The target is a DUF86 domain-containing protein from Alphaproteobacteria.

Target sequence: MGRTVLLRLSDIMDAISGIEAVIGQASFKSYTDNWGMQRAVERGLEIISEASRHIPDDLKELAPDIPWRQIAAIGNLLRHEYQRTDVRATWNIVGEHLPPLAAAIRLLTAEAERQERE

Starting minibinder: MPPEDLARNGRGYILLIHIDEPDSPARRRAEEAIAAHLESLGAVSVAVDSTPNNAWVAGLFARSRADEVRARVRAFLRERPDVGPLVREPLR

Modelled complex:
């Protein structure tokens, strides 16, 4: 159903926006020193990862350059009991993967909304 | 078929263009120039995502036009020294 897909896309965009707002102009050093910021980023990434697993494959095919499998796997890495959260890893995911994902999600959302009006 | 049905029919393609540069007036001008160029090529929709360290410009096109659009964007980038060098391979 188109409304369910729109909710998943909205969850992703809201989480990306929230992460960007929390980080603001922080440097890597300030991120490393800020326990609360790290936890907020981790939670946002979990939301993105889970929502991305529910986006239909035919929509994902519109954006083949997005690493959908790697994004879906982020949540598993963050939920692992034996792993300390790697501050560098979450920082790199935010810097490298969230911006292209946000750009793609904006267009996927617009297309899903257009289809919903039919 | 209207162009806006591309996602439903599996016939669309989102082109992603990476500006691998820190935020600056020059980068913002490149973002605008690329977005305008994608619109001039008939993109169904265009979006920009900007961060302090890089930007992404995205355009949705018919999948049948993917090769054409990539070629025209490459030509645009080659003809614009104020834009092209800021874009990361493979589109440069």

All structures and binding effects described here are computed predictions, and none has been measured.

## Step 1: Position 58

The binder's Ala58, on strand 3, rests against the target's Ala103 and Leu107. What happens if we mutate alanine 58 to phenylalanine?

The variant is a far poorer predicted binder, so the starting design remains the current lead. No reliable bound arrangement emerges, probably because a space suited to a methyl group cannot take an aromatic ring.

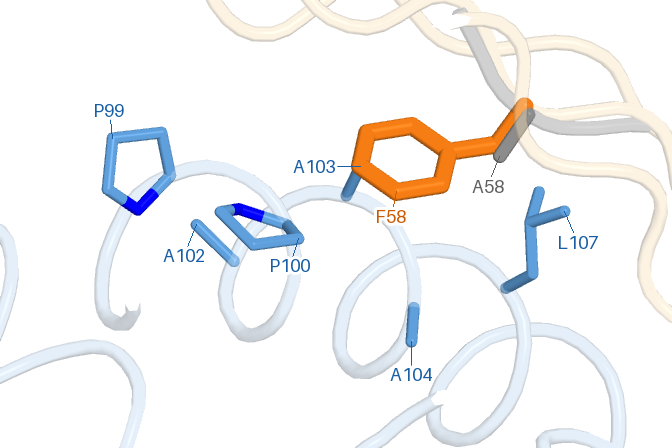
Alanine 58 (gray) to phenylalanine (orange), overlaid on the earlier pose, with target residues including Ala103 and Leu107 in blue. Each close-up shows one of several predicted models, with close polar atoms joined by dashes; some don't hold up in repeat predictions, and the text doesn't count them.

## Step 2: Position 7

On the binder's first helix, Ala7 lies against the target's Leu62 and Glu111. How does alanine 7 to asparagine fare?

It scores below the current lead and is dropped. Its placement on the target is uncertain, but a larger, polar amide may sit badly beside Leu62.

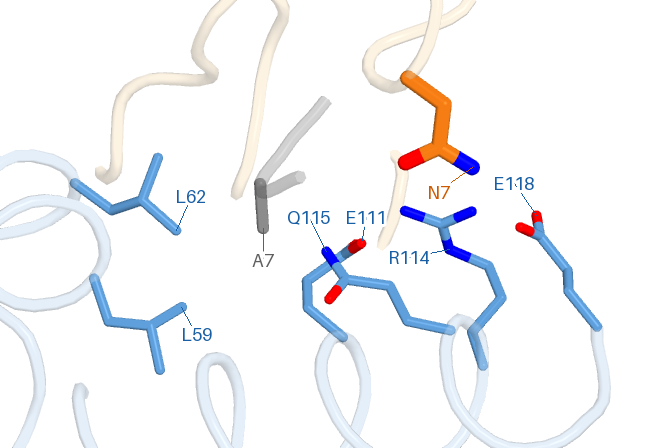
Alanine 7 to asparagine, overlaid on the earlier pose, near target Leu62 and Glu111.

## Step 3: Position 14

The binder's Ile14, on strand 1, forms a backbone-to-backbone hydrogen bond with the target's Leu62 and nestles among Leu62, Ala63, Leu107 and Leu108. What would you expect from isoleucine 14 to valine?

The result is a poorer predicted binder, with no dependable pose. Valine is one carbon shorter and likely leaves this hydrophobic pocket underfilled.

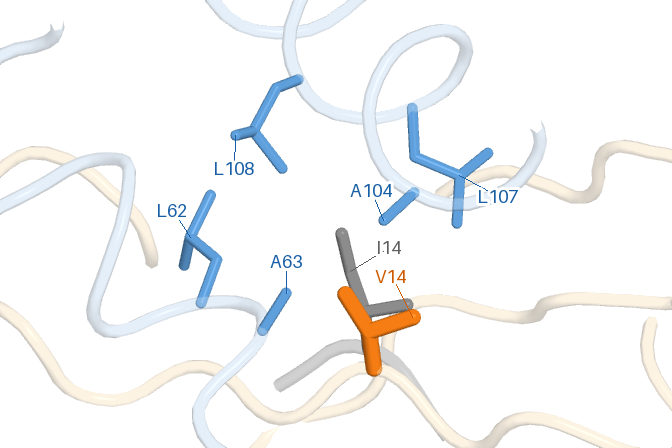
Isoleucine 14 to valine, among target Leu62, Ala63, Leu107 and Leu108.

## Step 4: Position 47

On strand 2, the binder's Ala47 leans on the target's Arg106 and Leu107. What does alanine 47 to glycine do?

This design scores above the current lead and replaces it. Gly47 only grazes Leu107, and the binder's Glu4 now sits near the target's like-charged Glu118. Neither change explains the gain, though losing the methyl group might let the sheet settle more comfortably.

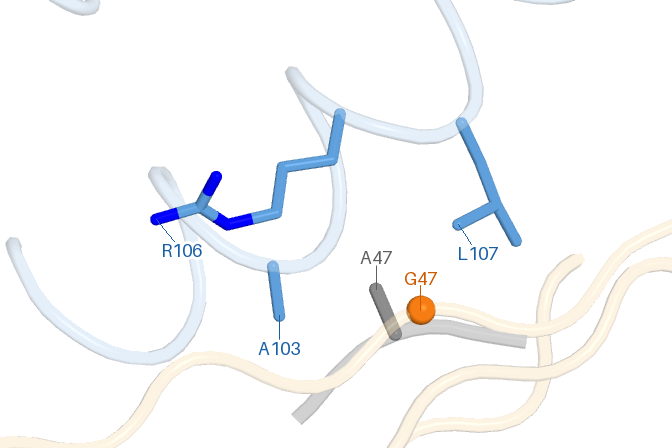
Alanine 47 to glycine, beside target Ala103, Arg106 and Leu107.

## Step 5: Position 7

With Gly47 in place, the binder's Ala7 still meets the target's Leu62 and Glu111. How does a hydrophobic mutation, alanine 7 to isoleucine, compare?

It falls far below the current lead. The binder cannot be placed with confidence, which suggests too little room for a branched side chain.

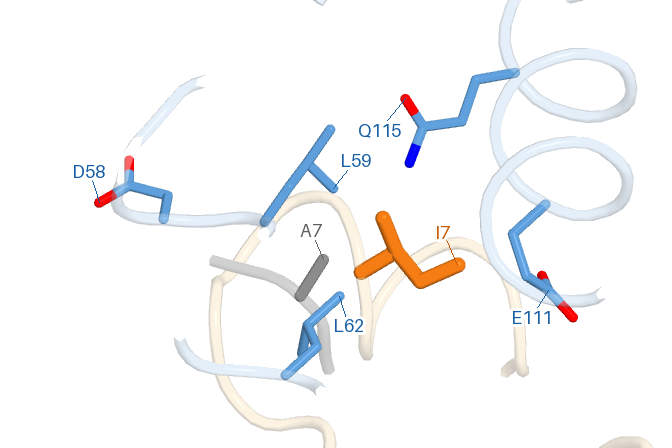
Alanine 7 to isoleucine, near target Leu59, Leu62 and Glu111.

## Step 6: Position 54

The binder's Asn54, on strand 3, just brushes the target's Gly95 and Pro99. What follows from asparagine 54 to isoleucine?

We get a much poorer predicted binder, without a settled pose. Such light contacts do not explain the loss; asparagine may help shape the turn leading into the strand.

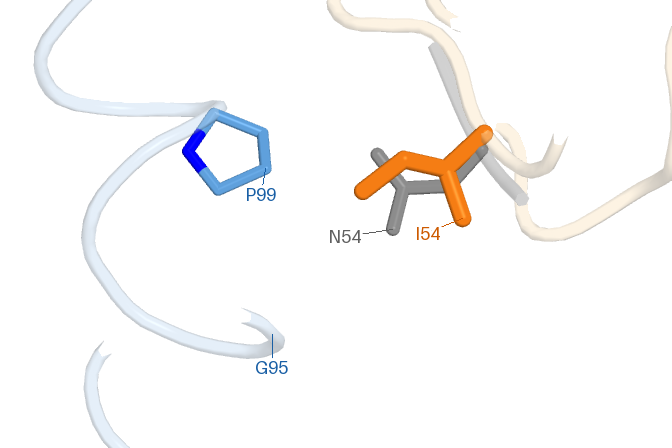
Asparagine 54 to isoleucine, beside target Gly95 and Pro99.

## Step 7: Position 59

Farther along that strand, the binder's Gly59 scarcely reaches the target's Leu107. Does glycine 59 to alanine make a difference?

It does, scoring below the current lead. Alanine touches Leu107 just as faintly, so the contacts offer no explanation.

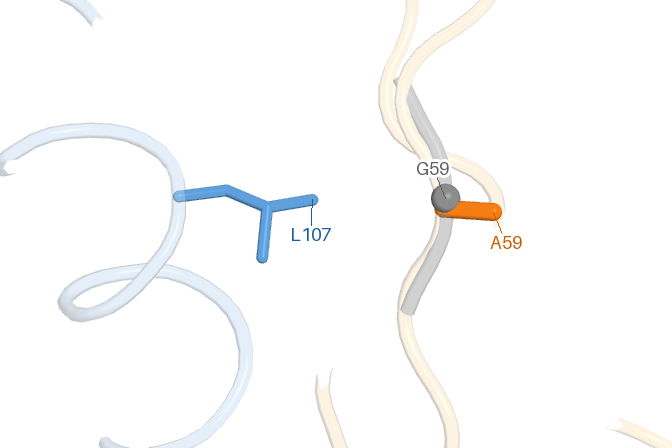
Glycine 59 to alanine, beside target Leu107.

## Step 8: Position 8

The binder's Arg8, on helix 1, began with a salt bridge to the target's Glu118, but in the current lead only skims the target's Met1, Asp58 and Gln115. What about arginine 8 to histidine?

The variant scores far below the lead and has no clear docking position. Histidine is shorter and mostly neutral, so arginine's reach or charge may matter.

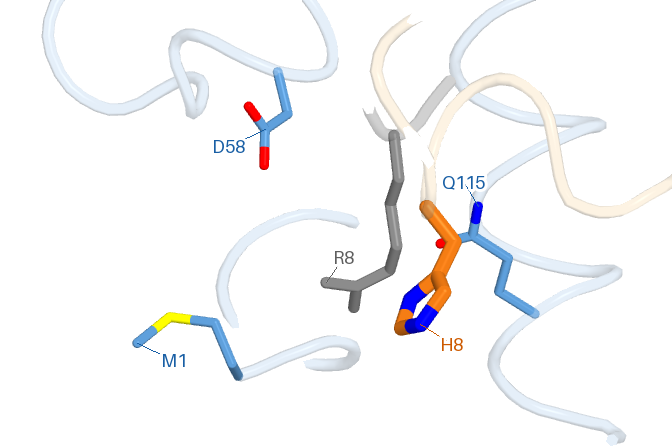
Arginine 8 to histidine, with target Met1, Asp58 and Gln115.

## Step 9: Position 14

Recall that the binder's Ile14 sits among the target's Leu62, Ala63, Leu107 and Leu108. What if we change shape while keeping size, with isoleucine 14 to leucine?

This is a far poorer predicted binder, and its pose is unresolved. Taken with valine, it suggests that the pocket needs both isoleucine's volume and its branching.

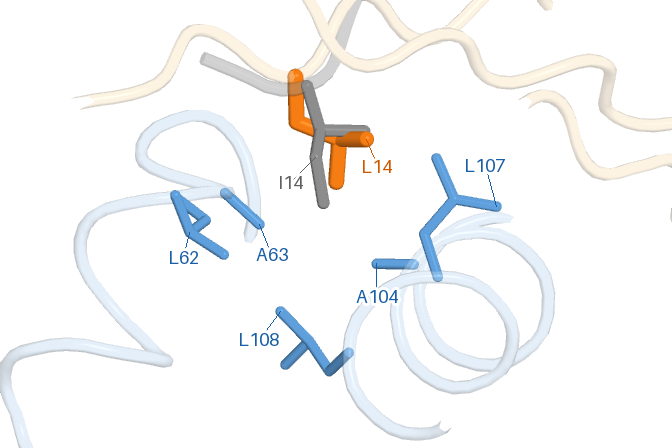
Isoleucine 14 to leucine, overlaid on the earlier pose, among target Leu62, Leu107 and Leu108.

## Step 10: Position 10

The binder's Gly10 lies in a loop, in glancing contact with the target's Glu61. Where does glycine 10 to asparagine land?

It scores far below the current lead. No trustworthy complex is predicted, perhaps because the loop depends on glycine's compactness or backbone freedom.

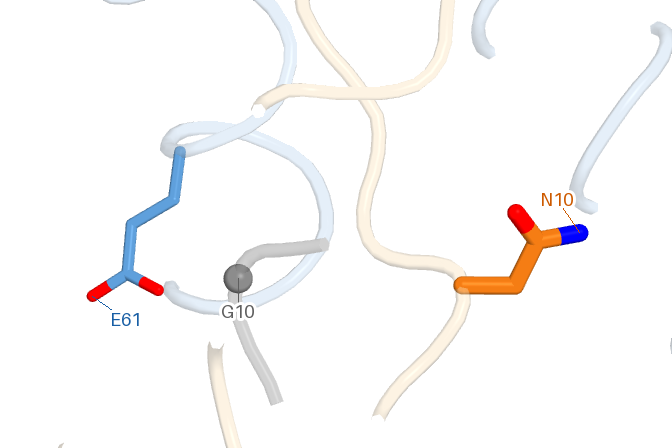
Glycine 10 to asparagine, overlaid on the earlier pose, beside target Glu61.

## Step 11: Position 13

On strand 1, the binder's Tyr13 lies against the target's Pro64 and hydrogen-bonds to its Asp65. What comes of tyrosine 13 to asparagine?

A much poorer predicted binder results, with no firm placement. Asparagine can form hydrogen bonds, but probably cannot replace the broad face a ring presents to proline.

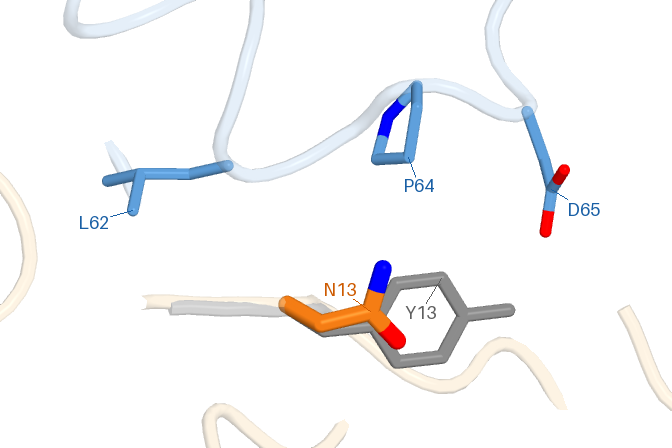
Tyrosine 13 to asparagine, near target Pro64 and Asp65.

## Step 12: Position 18

The binder's His18, also on strand 1, has no consistent contact with the target. What would you predict for histidine 18 to lysine?

The design is a far better predicted binder and becomes the current lead, carrying Gly47 and Lys18. The lysine makes only marginal contact with the target's Glu96. Attraction between their opposite charges may help, though so slight a contact does not fully explain the gain.

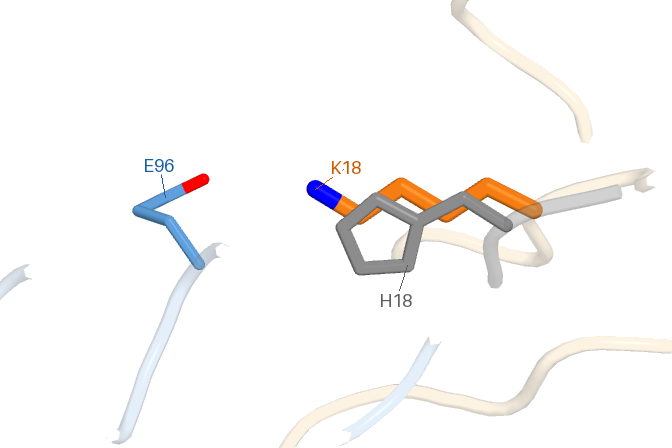
Histidine 18 to lysine, with target Glu96.

## Step 13: Position 16

On the same strand, the binder's Leu16 presses against the target's Ile66. How does leucine 16 to glutamine turn out?

It scores far below the new lead, and no convincing pose appears. A polar amide is likely a weak substitute for leucine against a hydrocarbon side chain.

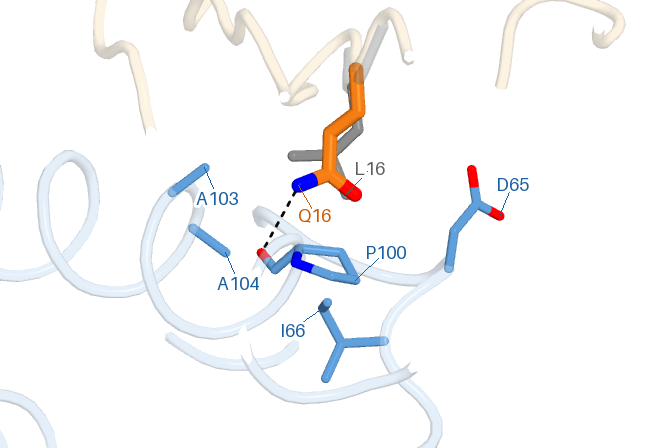
Leucine 16 to glutamine, near target Ile66, Pro100 and Ala104.

## Step 14: Position 51

The binder's Thr51, on strand 2, rests on the target's Pro99. What is the effect of threonine 51 to isoleucine?

The variant is a poorer predicted binder. Isoleucine meets the same proline, so the contacts leave the loss unexplained; threonine's smaller size or its hydroxyl may suit the site.

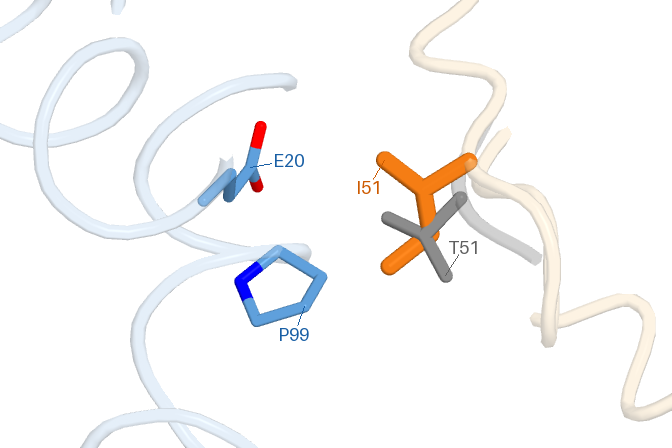
Threonine 51 to isoleucine, with target Glu20 and Pro99.

## Step 15: Position 7

In the current lead, the binder's Ala7 sits against the target's Leu62. What does a charged residue bring, with alanine 7 to arginine?

The design scores below the lead. Arginine finds no lasting target contact, and may swing away, giving up alanine's packing.

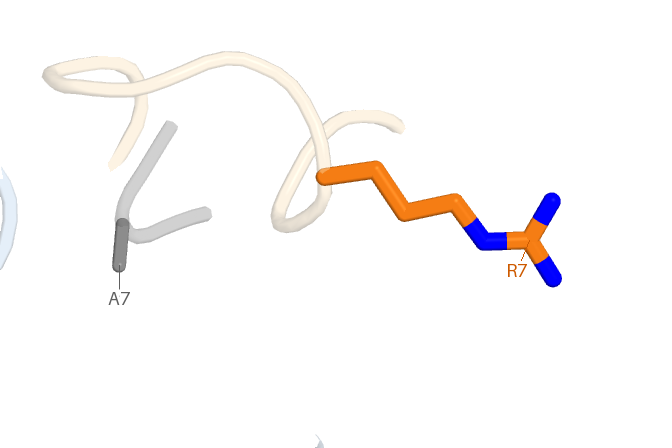
Alanine 7 to arginine, with the earlier binder overlaid on the new pose.

## Step 16: Position 7

Start again from the binder's Ala7 against the target's Leu62. How about alanine 7 to leucine?

This is a far poorer predicted binder. Leucine reaches the target's Met1, Leu59, Glu111 and Ala112, but the binder's Tyr13 loses its hydrogen bond to target Asp65, and the binder's Asp49 loses its packing against target Ala102. The added bulk seems to shift the binder at the expense of distant contacts.

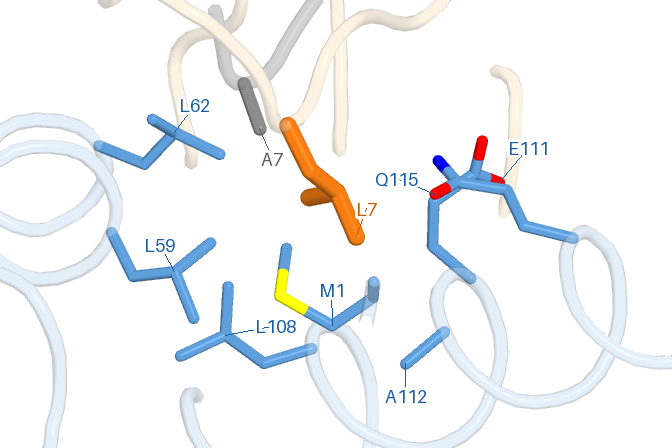
Alanine 7 to leucine, among target Met1, Leu59, Glu111 and Ala112.

## Step 17: Position 12

The binder's Gly12, on strand 1, lightly touches the target's Glu61 and Leu62. What happens with glycine 12 to tryptophan?

It scores far below the current lead, with no well-defined pose. The large ring may obstruct the close approach that lets the binder's Ile14 hydrogen-bond to Leu62.

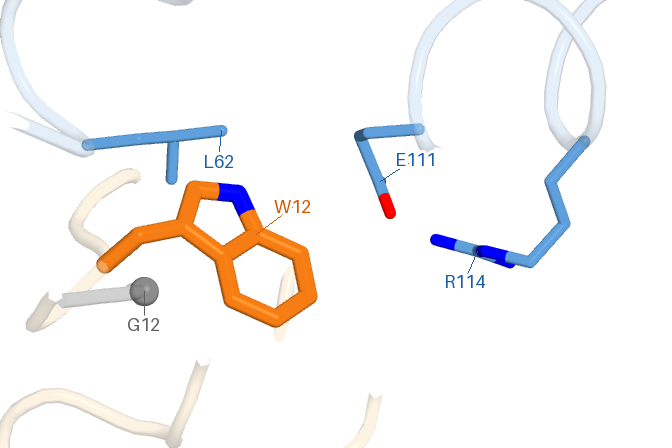
Glycine 12 to tryptophan, overlaid on the earlier pose, near target Leu62, Glu111 and Arg114.

## Step 18: Position 56

On strand 3, the binder's Trp56 covers the target's Pro99 and Pro100. How does an aromatic exchange, tryptophan 56 to tyrosine, fare?

It gives a much poorer predicted binder. Tyrosine still meets both prolines, but the binder's Thr51 no longer rests on Pro99. The broader tryptophan ring may keep this part of the interface aligned.

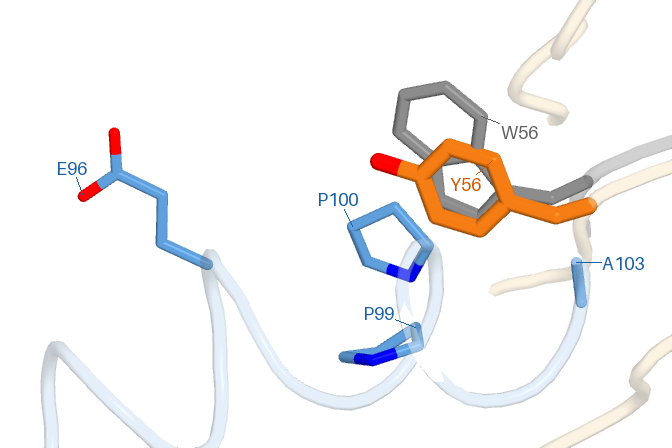
Tryptophan 56 to tyrosine, beside target Pro99 and Pro100.

## Step 19: Position 49

The binder's Asp49, on strand 2, touches the target's Ala102 and Ala103 and forms a salt bridge with its Arg106, while lying near its like-charged Glu20. Which way does aspartate 49 to histidine go?

It scores far above the current lead and is kept. His49 hydrogen-bonds to both Glu20 and Arg106, retains the two alanine contacts and adds one with the target's Pro99. Relief of charge repulsion, together with the new contacts, probably outweighs the lost salt bridge.

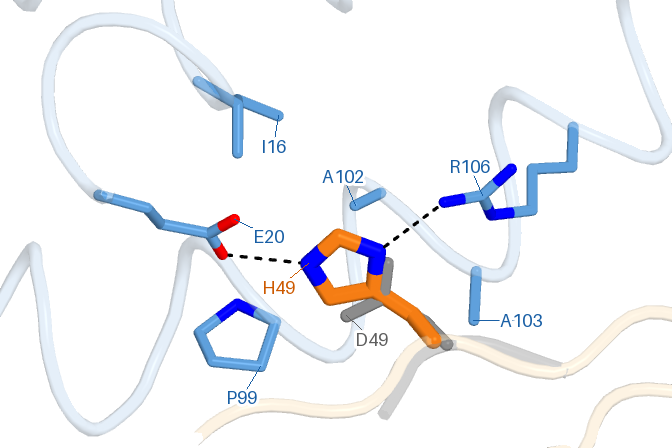
Aspartate 49 to histidine, among target Glu20, Pro99, Ala102, Ala103 and Arg106.

## What does this target want?

The best design combines alanine 47 to glycine, histidine 18 to lysine and aspartate 49 to histidine, and is a far better predicted binder than the start.

Final sequence: MPPEDLARNGRGYILLIKIDEPDSPARRRAEEAIAAHLESLGAVSVGVHSTPNNAWVAGLFARSRADEVRARVRAFLRERPDVGPLVREPLR

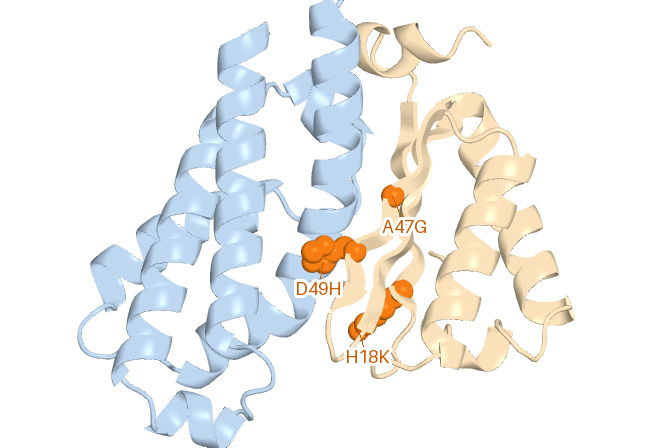
The final complex, with the target pale blue, the binder pale orange and the mutated side chains as orange spheres.

The predictions favor a closely fitted hydrophobic center, with the binder's Ile14 among the target's leucines, Leu16 against target Ile66 and a small Ala58 against target Ala103 and Leu107. Around it they favor aromatic rings on the target's prolines: Tyr13 on Pro64, and Trp56 on Pro99 and Pro100.

Among polar binder residues, they favor His49 bridging the target's Glu20 and Arg106, Lys18 near its Glu96, and Arg8, which pairs with target Glu118 in the final model. Thr51 and Asn54 are both preferred to isoleucine.

They disfavor an acid at binder position 49, a reshaped side chain at 14, and anything larger than alanine at 7 and 58 or glycine at 10, 12, 47 and 59, so far as these were tried.